Interviewer: What surface of the target does this binder cover?

Designer: The target is the bacterial transcriptional regulator MraZ. The binder covers a patch of helices, strands and loops where aromatic and aliphatic side chains lie among lysines and arginines. All structures and binding outcomes here are computed, not measured.

Interviewer: The target sequence is: MSYLFGNAKTSVDDKGRLSLPAVFRNAINEKIRNKLFLTLGHDNSIYGYPLDEWKKIIERNRLKDYDDPQVRLRIRQMATNFDVVKIDKQGRVYLPVHLMKKVGIQKEVLILGTVDKMEFWNPNGYQTYSNGNMKAI

The starting design, a 78-residue minibinder, is: MEALKALLEAIRELFKERGFKNPNRGFVELMERMIEFFEDNGDDFDIDDPDFRRFWKSYKKLLREVAKESEEEEKKKQ

A model of the two together, with the target as the first chain:
């Protein structure tokens, strides 16, 4: 099983086109294949899931307590920000422009593999998020 | 084409009975049907297909309606 690991910064154009870096090539071939299921992250980023991981997310949400307002808030965020995108044979993807705007992605994108998903960040926004969440070092 | 028709039918049946009686559950059910569709069709289905694009526009509209109903329920709880 190929987990999603690595990080890379790459350029993205105003239509959302980017090339997935070579560090993700094995994960694309074995786990993602040719589609990513996108939503907003909890952390002002875009999460992209392979189908099997998206299925796990939905299965977990089926079991959650819908009396919890945080659960309902997350469902609304996912419902209004969900999309599916294709990865072509050259490893190119078009991120939805409206998602890019919501998370502040303009000309550069930081792409993280975080085991079960890819995360797409404004690089400066990631730096701010990472600094704000450091506890010790 | 026939796989997309099956997905549309499953979604219509879901809504025919009750609409968005539980909108948060409705989101999960819509996603379960979509996941089943992609599982059954795998890599062979091209999401740039024009019929899929028309379906997808409608599907995302339904997701937004689910979110709107969920938001209206939140207002009643406040």

How does each round work?

Designer: Substitutions go into the running best, initially this design, and carry forward only if the prediction improves.

Interviewer: Would the E39P and E71D variant be a stronger or a weaker candidate?

Designer: Much weaker, by prediction. The binder's Glu39, in helix 2, loses its salt bridge to target Lys55, and proline probably strains the helix. New bridges from binder Asp71 and Asp40 to target Arg76 and Lys55 apparently cannot compensate.

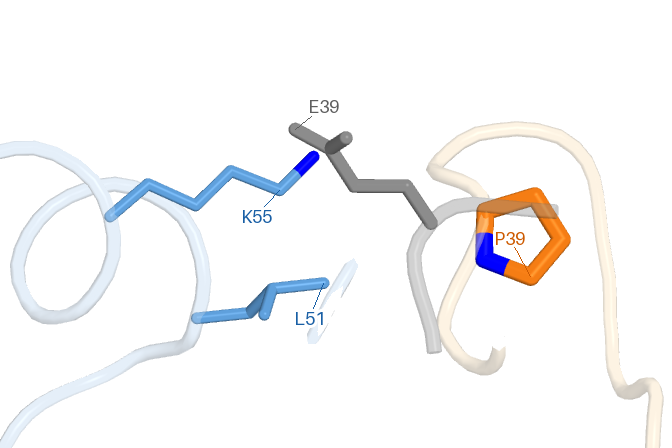
E39P is shown beside target Leu51 and Lys55, with the old side chain gray, the new one orange and target residues blue. The close-ups each come from a single predicted structure, whose polar contacts are dashed; the discussion ignores those that don't recur across predictions.

Interviewer: Good or bad for binding: F38L with S70A?

Designer: Very bad, the model says. Binder Leu38, in helix 2, still meets target Lys35, Phe37 and Leu51, but without an aromatic ring. In helix 3, binder Ala70 lacks the hydroxyl that hydrogen-bonds to target Arg76. Either loss could matter.

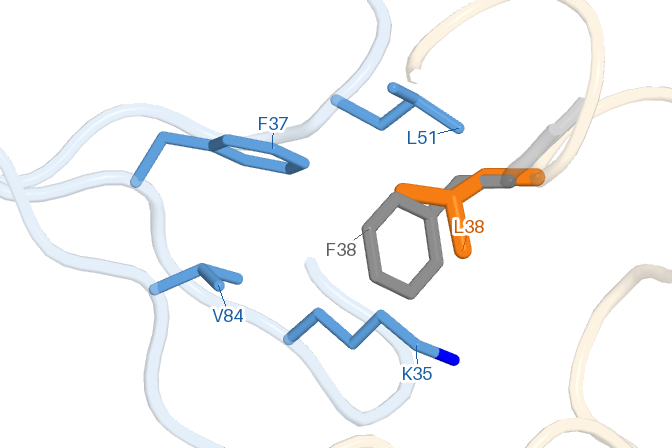
F38L is shown with target Lys35, Phe37, Leu51 and Val84.

Interviewer: With I35S and F38L, would the complex be more or less stable?

Designer: Far less stable, as modelled. Binder Ile35, in helix 2, nestles among target Leu51, Trp54, Lys55 and Ile58. Serine offers only a hydrogen bond to that tryptophan, probably a poor trade in a greasy site. Binder Leu38 exchanges target Leu51 for Val84.

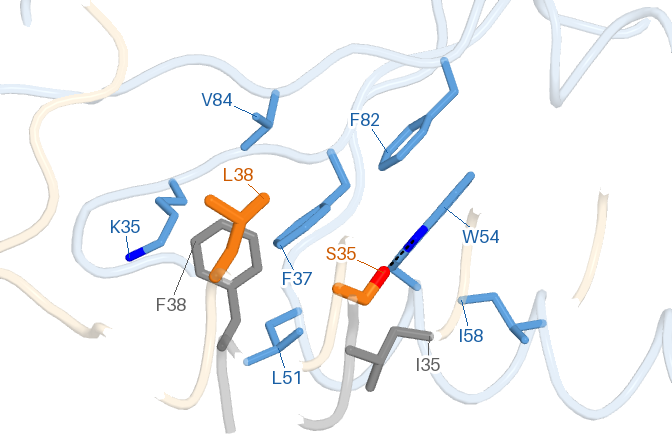
I35S and F38L are shown near target Phe37, Leu51, Trp54 and Ile58.

Interviewer: Which direction does binding move with F38L and A67L?

Designer: Downward, in the prediction. Binder Leu38 keeps target Lys35 and Phe37 but loses Leu51. In helix 3, binder Leu67 rests against target Arg76 as alanine does, so its extra bulk finds no new partner.

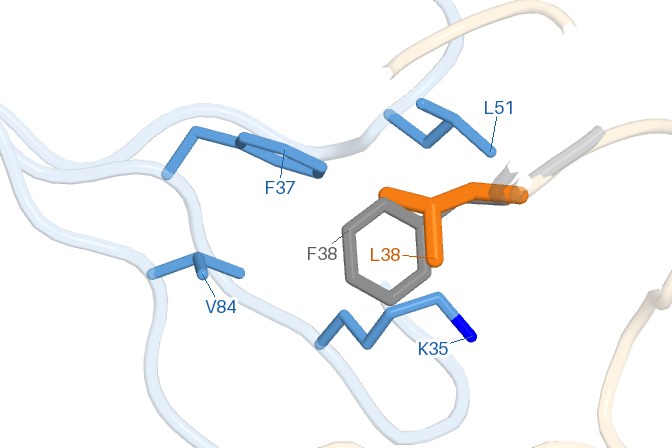
F38L appears beside target Lys35, Phe37, Leu51 and Val84.

Interviewer: Do M34D and E74A make a stronger or a weaker candidate?

Designer: A much weaker one, by prediction. The variant cannot be placed reliably, so its contacts are unknown. In the running best, Met34 in helix 2 touches target Phe37 and Phe82, while Glu74 in helix 3 pairs with target Arg72 and Arg76. Putting a charge against those rings and removing one from the arginines could both hurt.

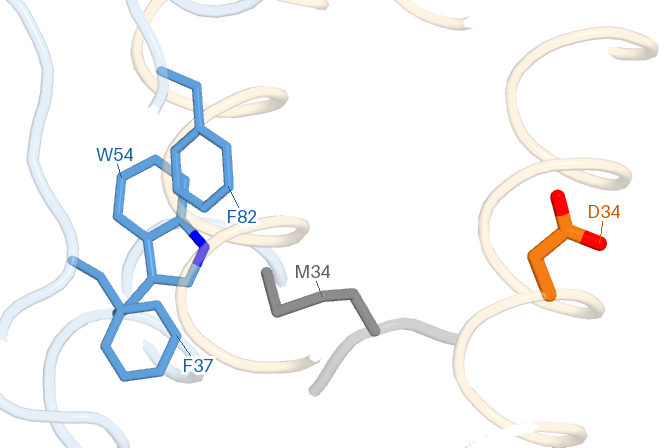
M34D, laid onto the earlier design's pose, is shown with target Phe37, Trp54 and Phe82.

Interviewer: Are M31A and E74D good or bad for binding?

Designer: Neither, as computed, so they are not kept. Binder Met31, in helix 2, touches target Trp54, Ile58 and Phe82; alanine reaches only the isoleucine. Binder Phe27 now meets the tryptophan, perhaps compensating, and binder Asp74 preserves both arginine salt bridges.

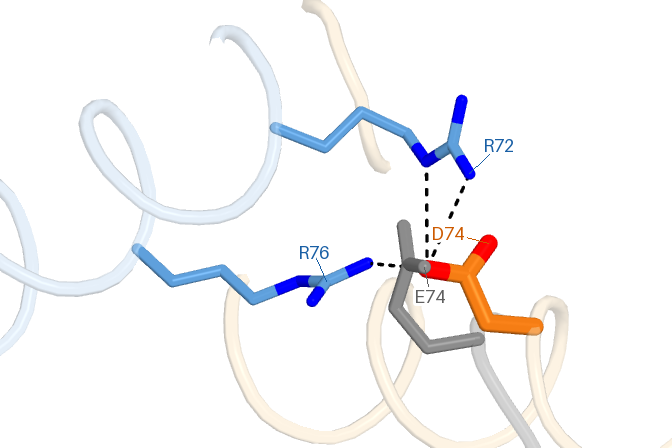
E74D is shown with target Arg72 and Arg76.

Interviewer: If F38A and W56Y went in, would the complex be more or less stable?

Designer: Its predicted stability falls sharply. Binder Ala38 retains only target Leu51. In helix 3, binder Tyr56 hydrogen-bonds to target Asp83 and the Val84 backbone, but lacks tryptophan's packing against target Phe82 and Asp83. Reduced nonpolar coverage is a plausible cause.

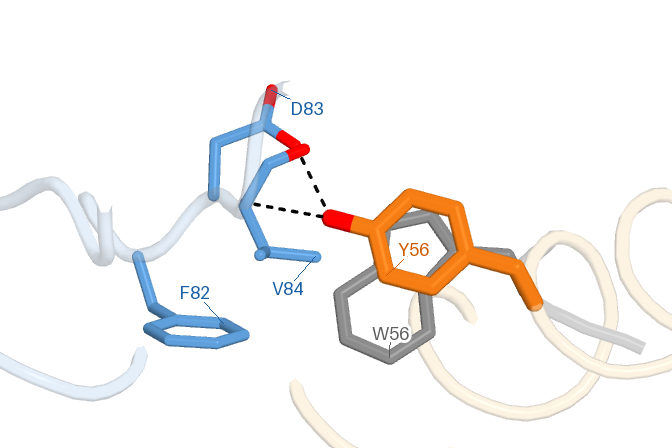
W56Y is shown with target Phe82, Asp83 and Val84.

Interviewer: Which way does binding go with D43E and K77Y?

Designer: Downward, according to the model. Glu43, in the binder's loop, keeps the salt bridge to target Arg33 and the backbone hydrogen bond to Asn34. Binder Tyr77 removes a positive charge near target Arg72 but finds no lasting partner. Binder Glu74 loses its packing against target Arg76, yet the contacts hardly explain the decline.

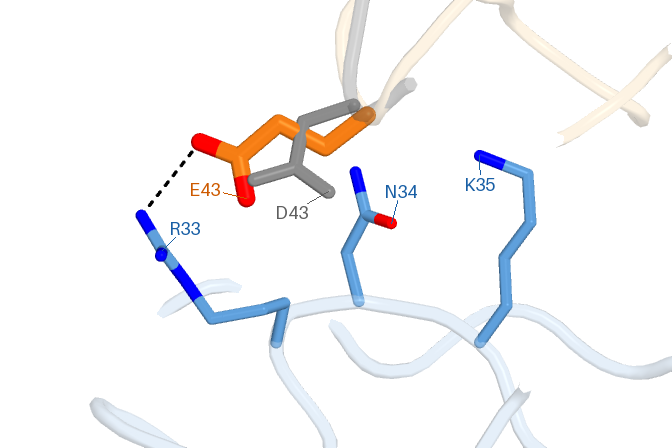
D43E is shown with target Arg33, Asn34 and Lys35.

Interviewer: Stronger or weaker with I35V and D43E?

Designer: Weaker, the prediction suggests. Binder Val35, a carbon smaller than isoleucine, touches only target Lys55, while binder Glu43 keeps its contacts and adds a backbone hydrogen bond to target Lys35. An underfilled hydrophobic site may contribute.

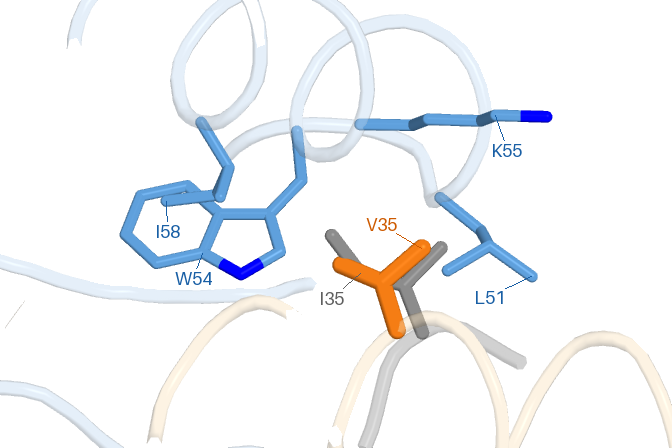
I35V is shown with target Leu51, Trp54, Lys55 and Ile58.

Interviewer: Good or bad for binding: K60P with R64P?

Designer: Bad, as modelled. Binder Lys60 loses its salt bridge to target Asp83, although binder Arg53 picks up that partner. Binder Arg64 only grazes target Ala79 to begin with. Proline lacks the backbone hydrogen a helix relies on, so two probably distort helix 3.

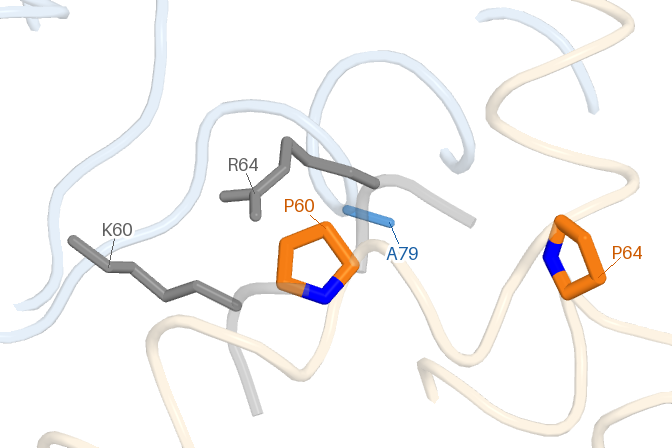
K60P and R64P are shown near target Ala79, with the old binder laid onto the new pose.

Interviewer: Would I35V and S70A leave the complex more or less stable?

Designer: Less stable, by prediction. Binder Val35 reaches target Leu51, Trp54 and Lys55 this time, but still misses Ile58. Binder Ala70 gives up the hydrogen bond to target Arg76 and merely brushes it. Their effects cannot be separated.

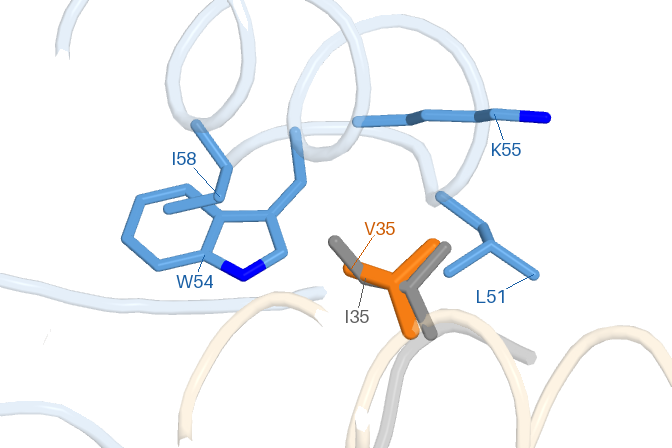
I35V appears among target Leu51, Trp54, Lys55 and Ile58.

Interviewer: Where does binding move with F38L and E39M?

Designer: Steeply downward, in the model. Binder Leu38 holds only target Leu51, and binder Met39 lies against target Lys55 without pairing with its charge. Binder Met34 also leaves target Phe37 and Phe82, suggesting that this stretch of helix 2 sits less snugly.

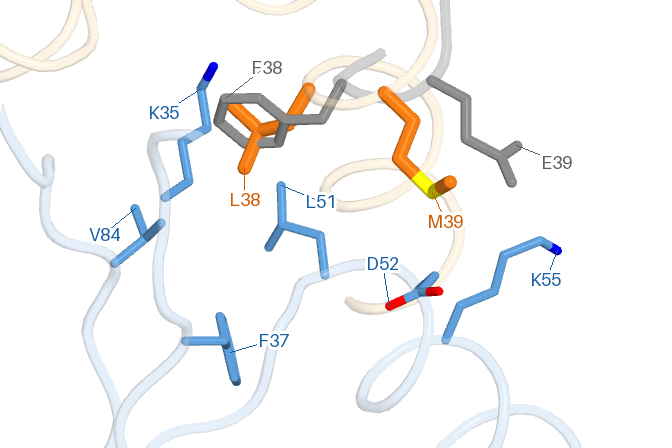
F38L and E39M are shown near target Lys35, Phe37, Leu51 and Lys55.

Interviewer: Is the M31H and L63Q variant a stronger or a weaker candidate?

Designer: Weaker, as computed. Binder His31 keeps methionine's partners and adds a hydrogen bond to target Trp54. Binder Gln63, in helix 3, keeps target Ala79 but loses Phe82. Both bring polar groups to a nonpolar patch, where shedding water may be costly.

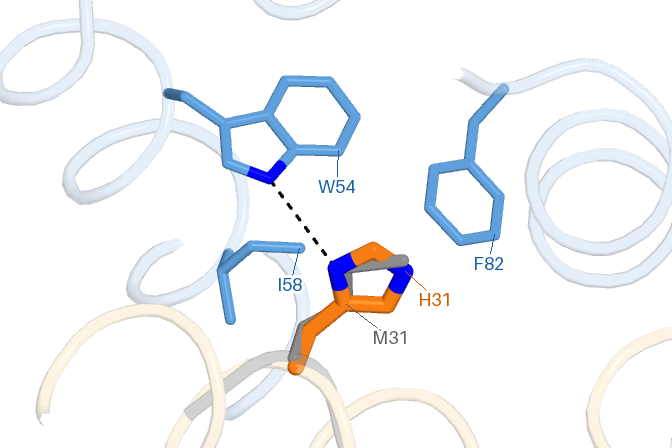
M31H is shown with target Trp54, Ile58 and Phe82.

Interviewer: R25K with E39L: good or bad?

Designer: Very bad for predicted binding. Binder Lys25, in helix 2, stays positive and scarcely reaches target Tyr66, which arginine rests against. Binder Leu39 touches target Lys55 without a salt bridge, again suggesting that an acid suits this position.

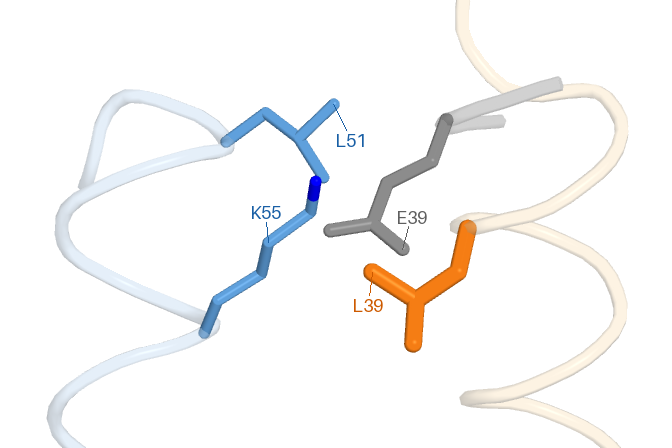
E39L is shown with target Leu51 and Lys55.

Interviewer: Is the complex more or less stable with D43Q and F52M?

Designer: Much less stable, the model predicts. Neutral Gln43 in the binder loses its hold on target Arg33 and Asn34, and binder Ile47 leaves target Lys35 and Val84, so the loop seems to loosen. Binder position 52 has no persistent target contact either way, though it could affect the fold.

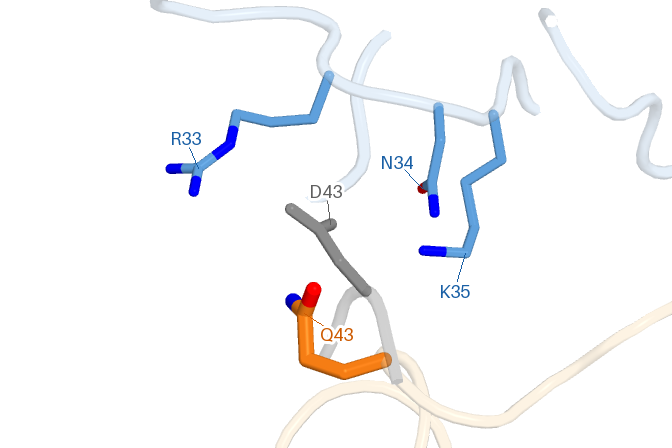
D43Q is shown with target Arg33, Asn34 and Lys35.

Interviewer: Which direction does binding move with R25L and E65K?

Designer: Upward, by prediction, and both enter the running best. Binder Leu25 keeps the packing against target Tyr66 while removing a positive charge near target Arg62. Relieving repulsion without sacrificing contact plausibly helps. Binder position 65, in helix 3, has no steady target partner before or after, but may contribute indirectly.

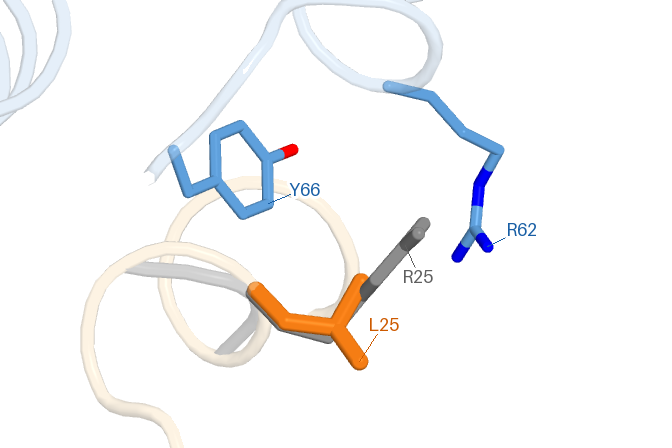
R25L is shown with target Arg62 and Tyr66.

Interviewer: On that design, would E32V and E74D give a stronger or a weaker candidate?

Designer: Far weaker, as modelled, so neither stays. Binder Val32, in helix 2, touches target Arg62 but loses glutamate's salt bridge, and a new one from binder Glu29 seems an inadequate replacement. Binder Asp74 keeps its bridges, making E32V the likelier cause.

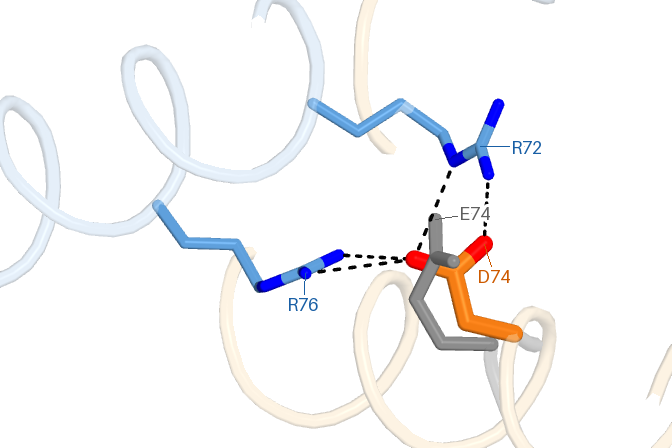
E74D appears beside target Arg72 and Arg76.

Interviewer: Good or bad for binding: D44A with E74D?

Designer: Good, the model says, and both carry forward. Position 44, in the binder's loop, has no lasting target contact with either side chain. Binder Asp74 bridges to target Arg72 and Arg76 but stops packing against the latter, while binder Arg64 gains target Thr80. These small shifts do not clearly explain the gain.

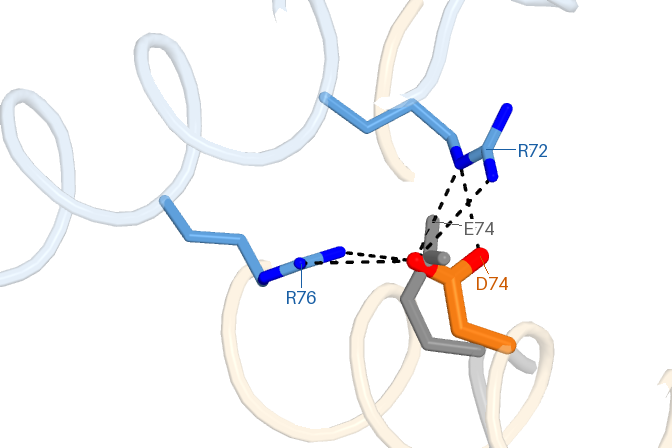
E74D is drawn with target Arg72 and Arg76.

Interviewer: If F27I and E39L went in, would the complex be more or less stable?

Designer: Less stable, in the prediction, so the running best stands. Binder Phe27, in helix 2, spans target Ile58, Ile75, Met78 and Ala79; isoleucine keeps only Ile75 and Ala79. Binder Leu39 gains target Leu51 but forfeits the Lys55 salt bridge. Both losses may count.

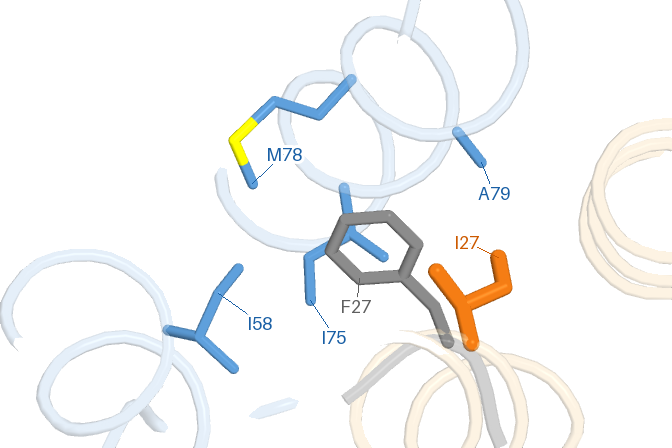
F27I is shown with target Ile58, Ile75, Met78 and Ala79.

Interviewer: Which design is best overall?

Designer: The one carrying R25L, D44A, E65K and E74D. It is predicted to bind far better than the start, with a confidently modelled interface. Its sequence is: MEALKALLEAIRELFKERGFKNPNLGFVELMERMIEFFEDNGDAFDIDDPDFRRFWKSYKKLLRKVAKESEEEDKKKQ

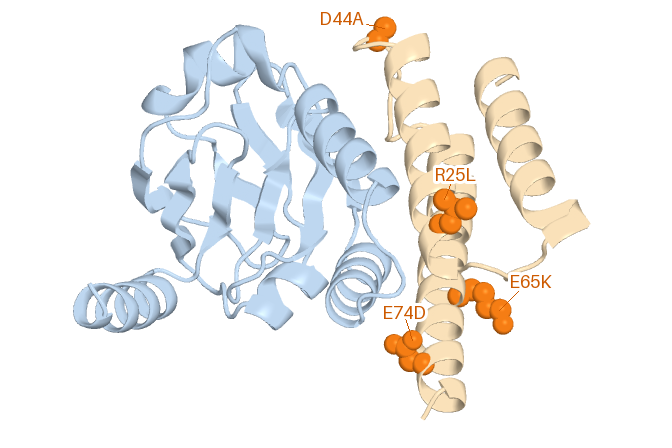
The final complex shows the target in pale blue, the binder in pale orange and side chains that differ from the start as orange spheres.

Interviewer: What does this target want from a binder?

Designer: Substitutions come in pairs here, so lessons about single positions are inferences. The predictions favor large nonpolar side chains at binder Phe27, Met34, Ile35, Phe38, Trp56 and Leu63, covering the patch around target Phe37, Trp54, Ile58 and Phe82. Binder Met31 seems more forgiving, tolerating alanine alongside E74D.

Around that center, they favor acids facing the target's positive charges: binder Glu32 with target Arg62, Glu39 with Lys55, and Asp43 with Arg33. Either acid at binder position 74 reaches target Arg72 and Arg76. They also favor keeping binder Ser70 against target Arg76 and binder Lys60 against target Asp83, with uncharged Leu25 on the binder beside target Tyr66.

They argue against putting prolines in the contacting helices, shrinking the main hydrophobic side chains or making them polar, and neutralizing the paired acids, even when the replacement still touches the same target residue.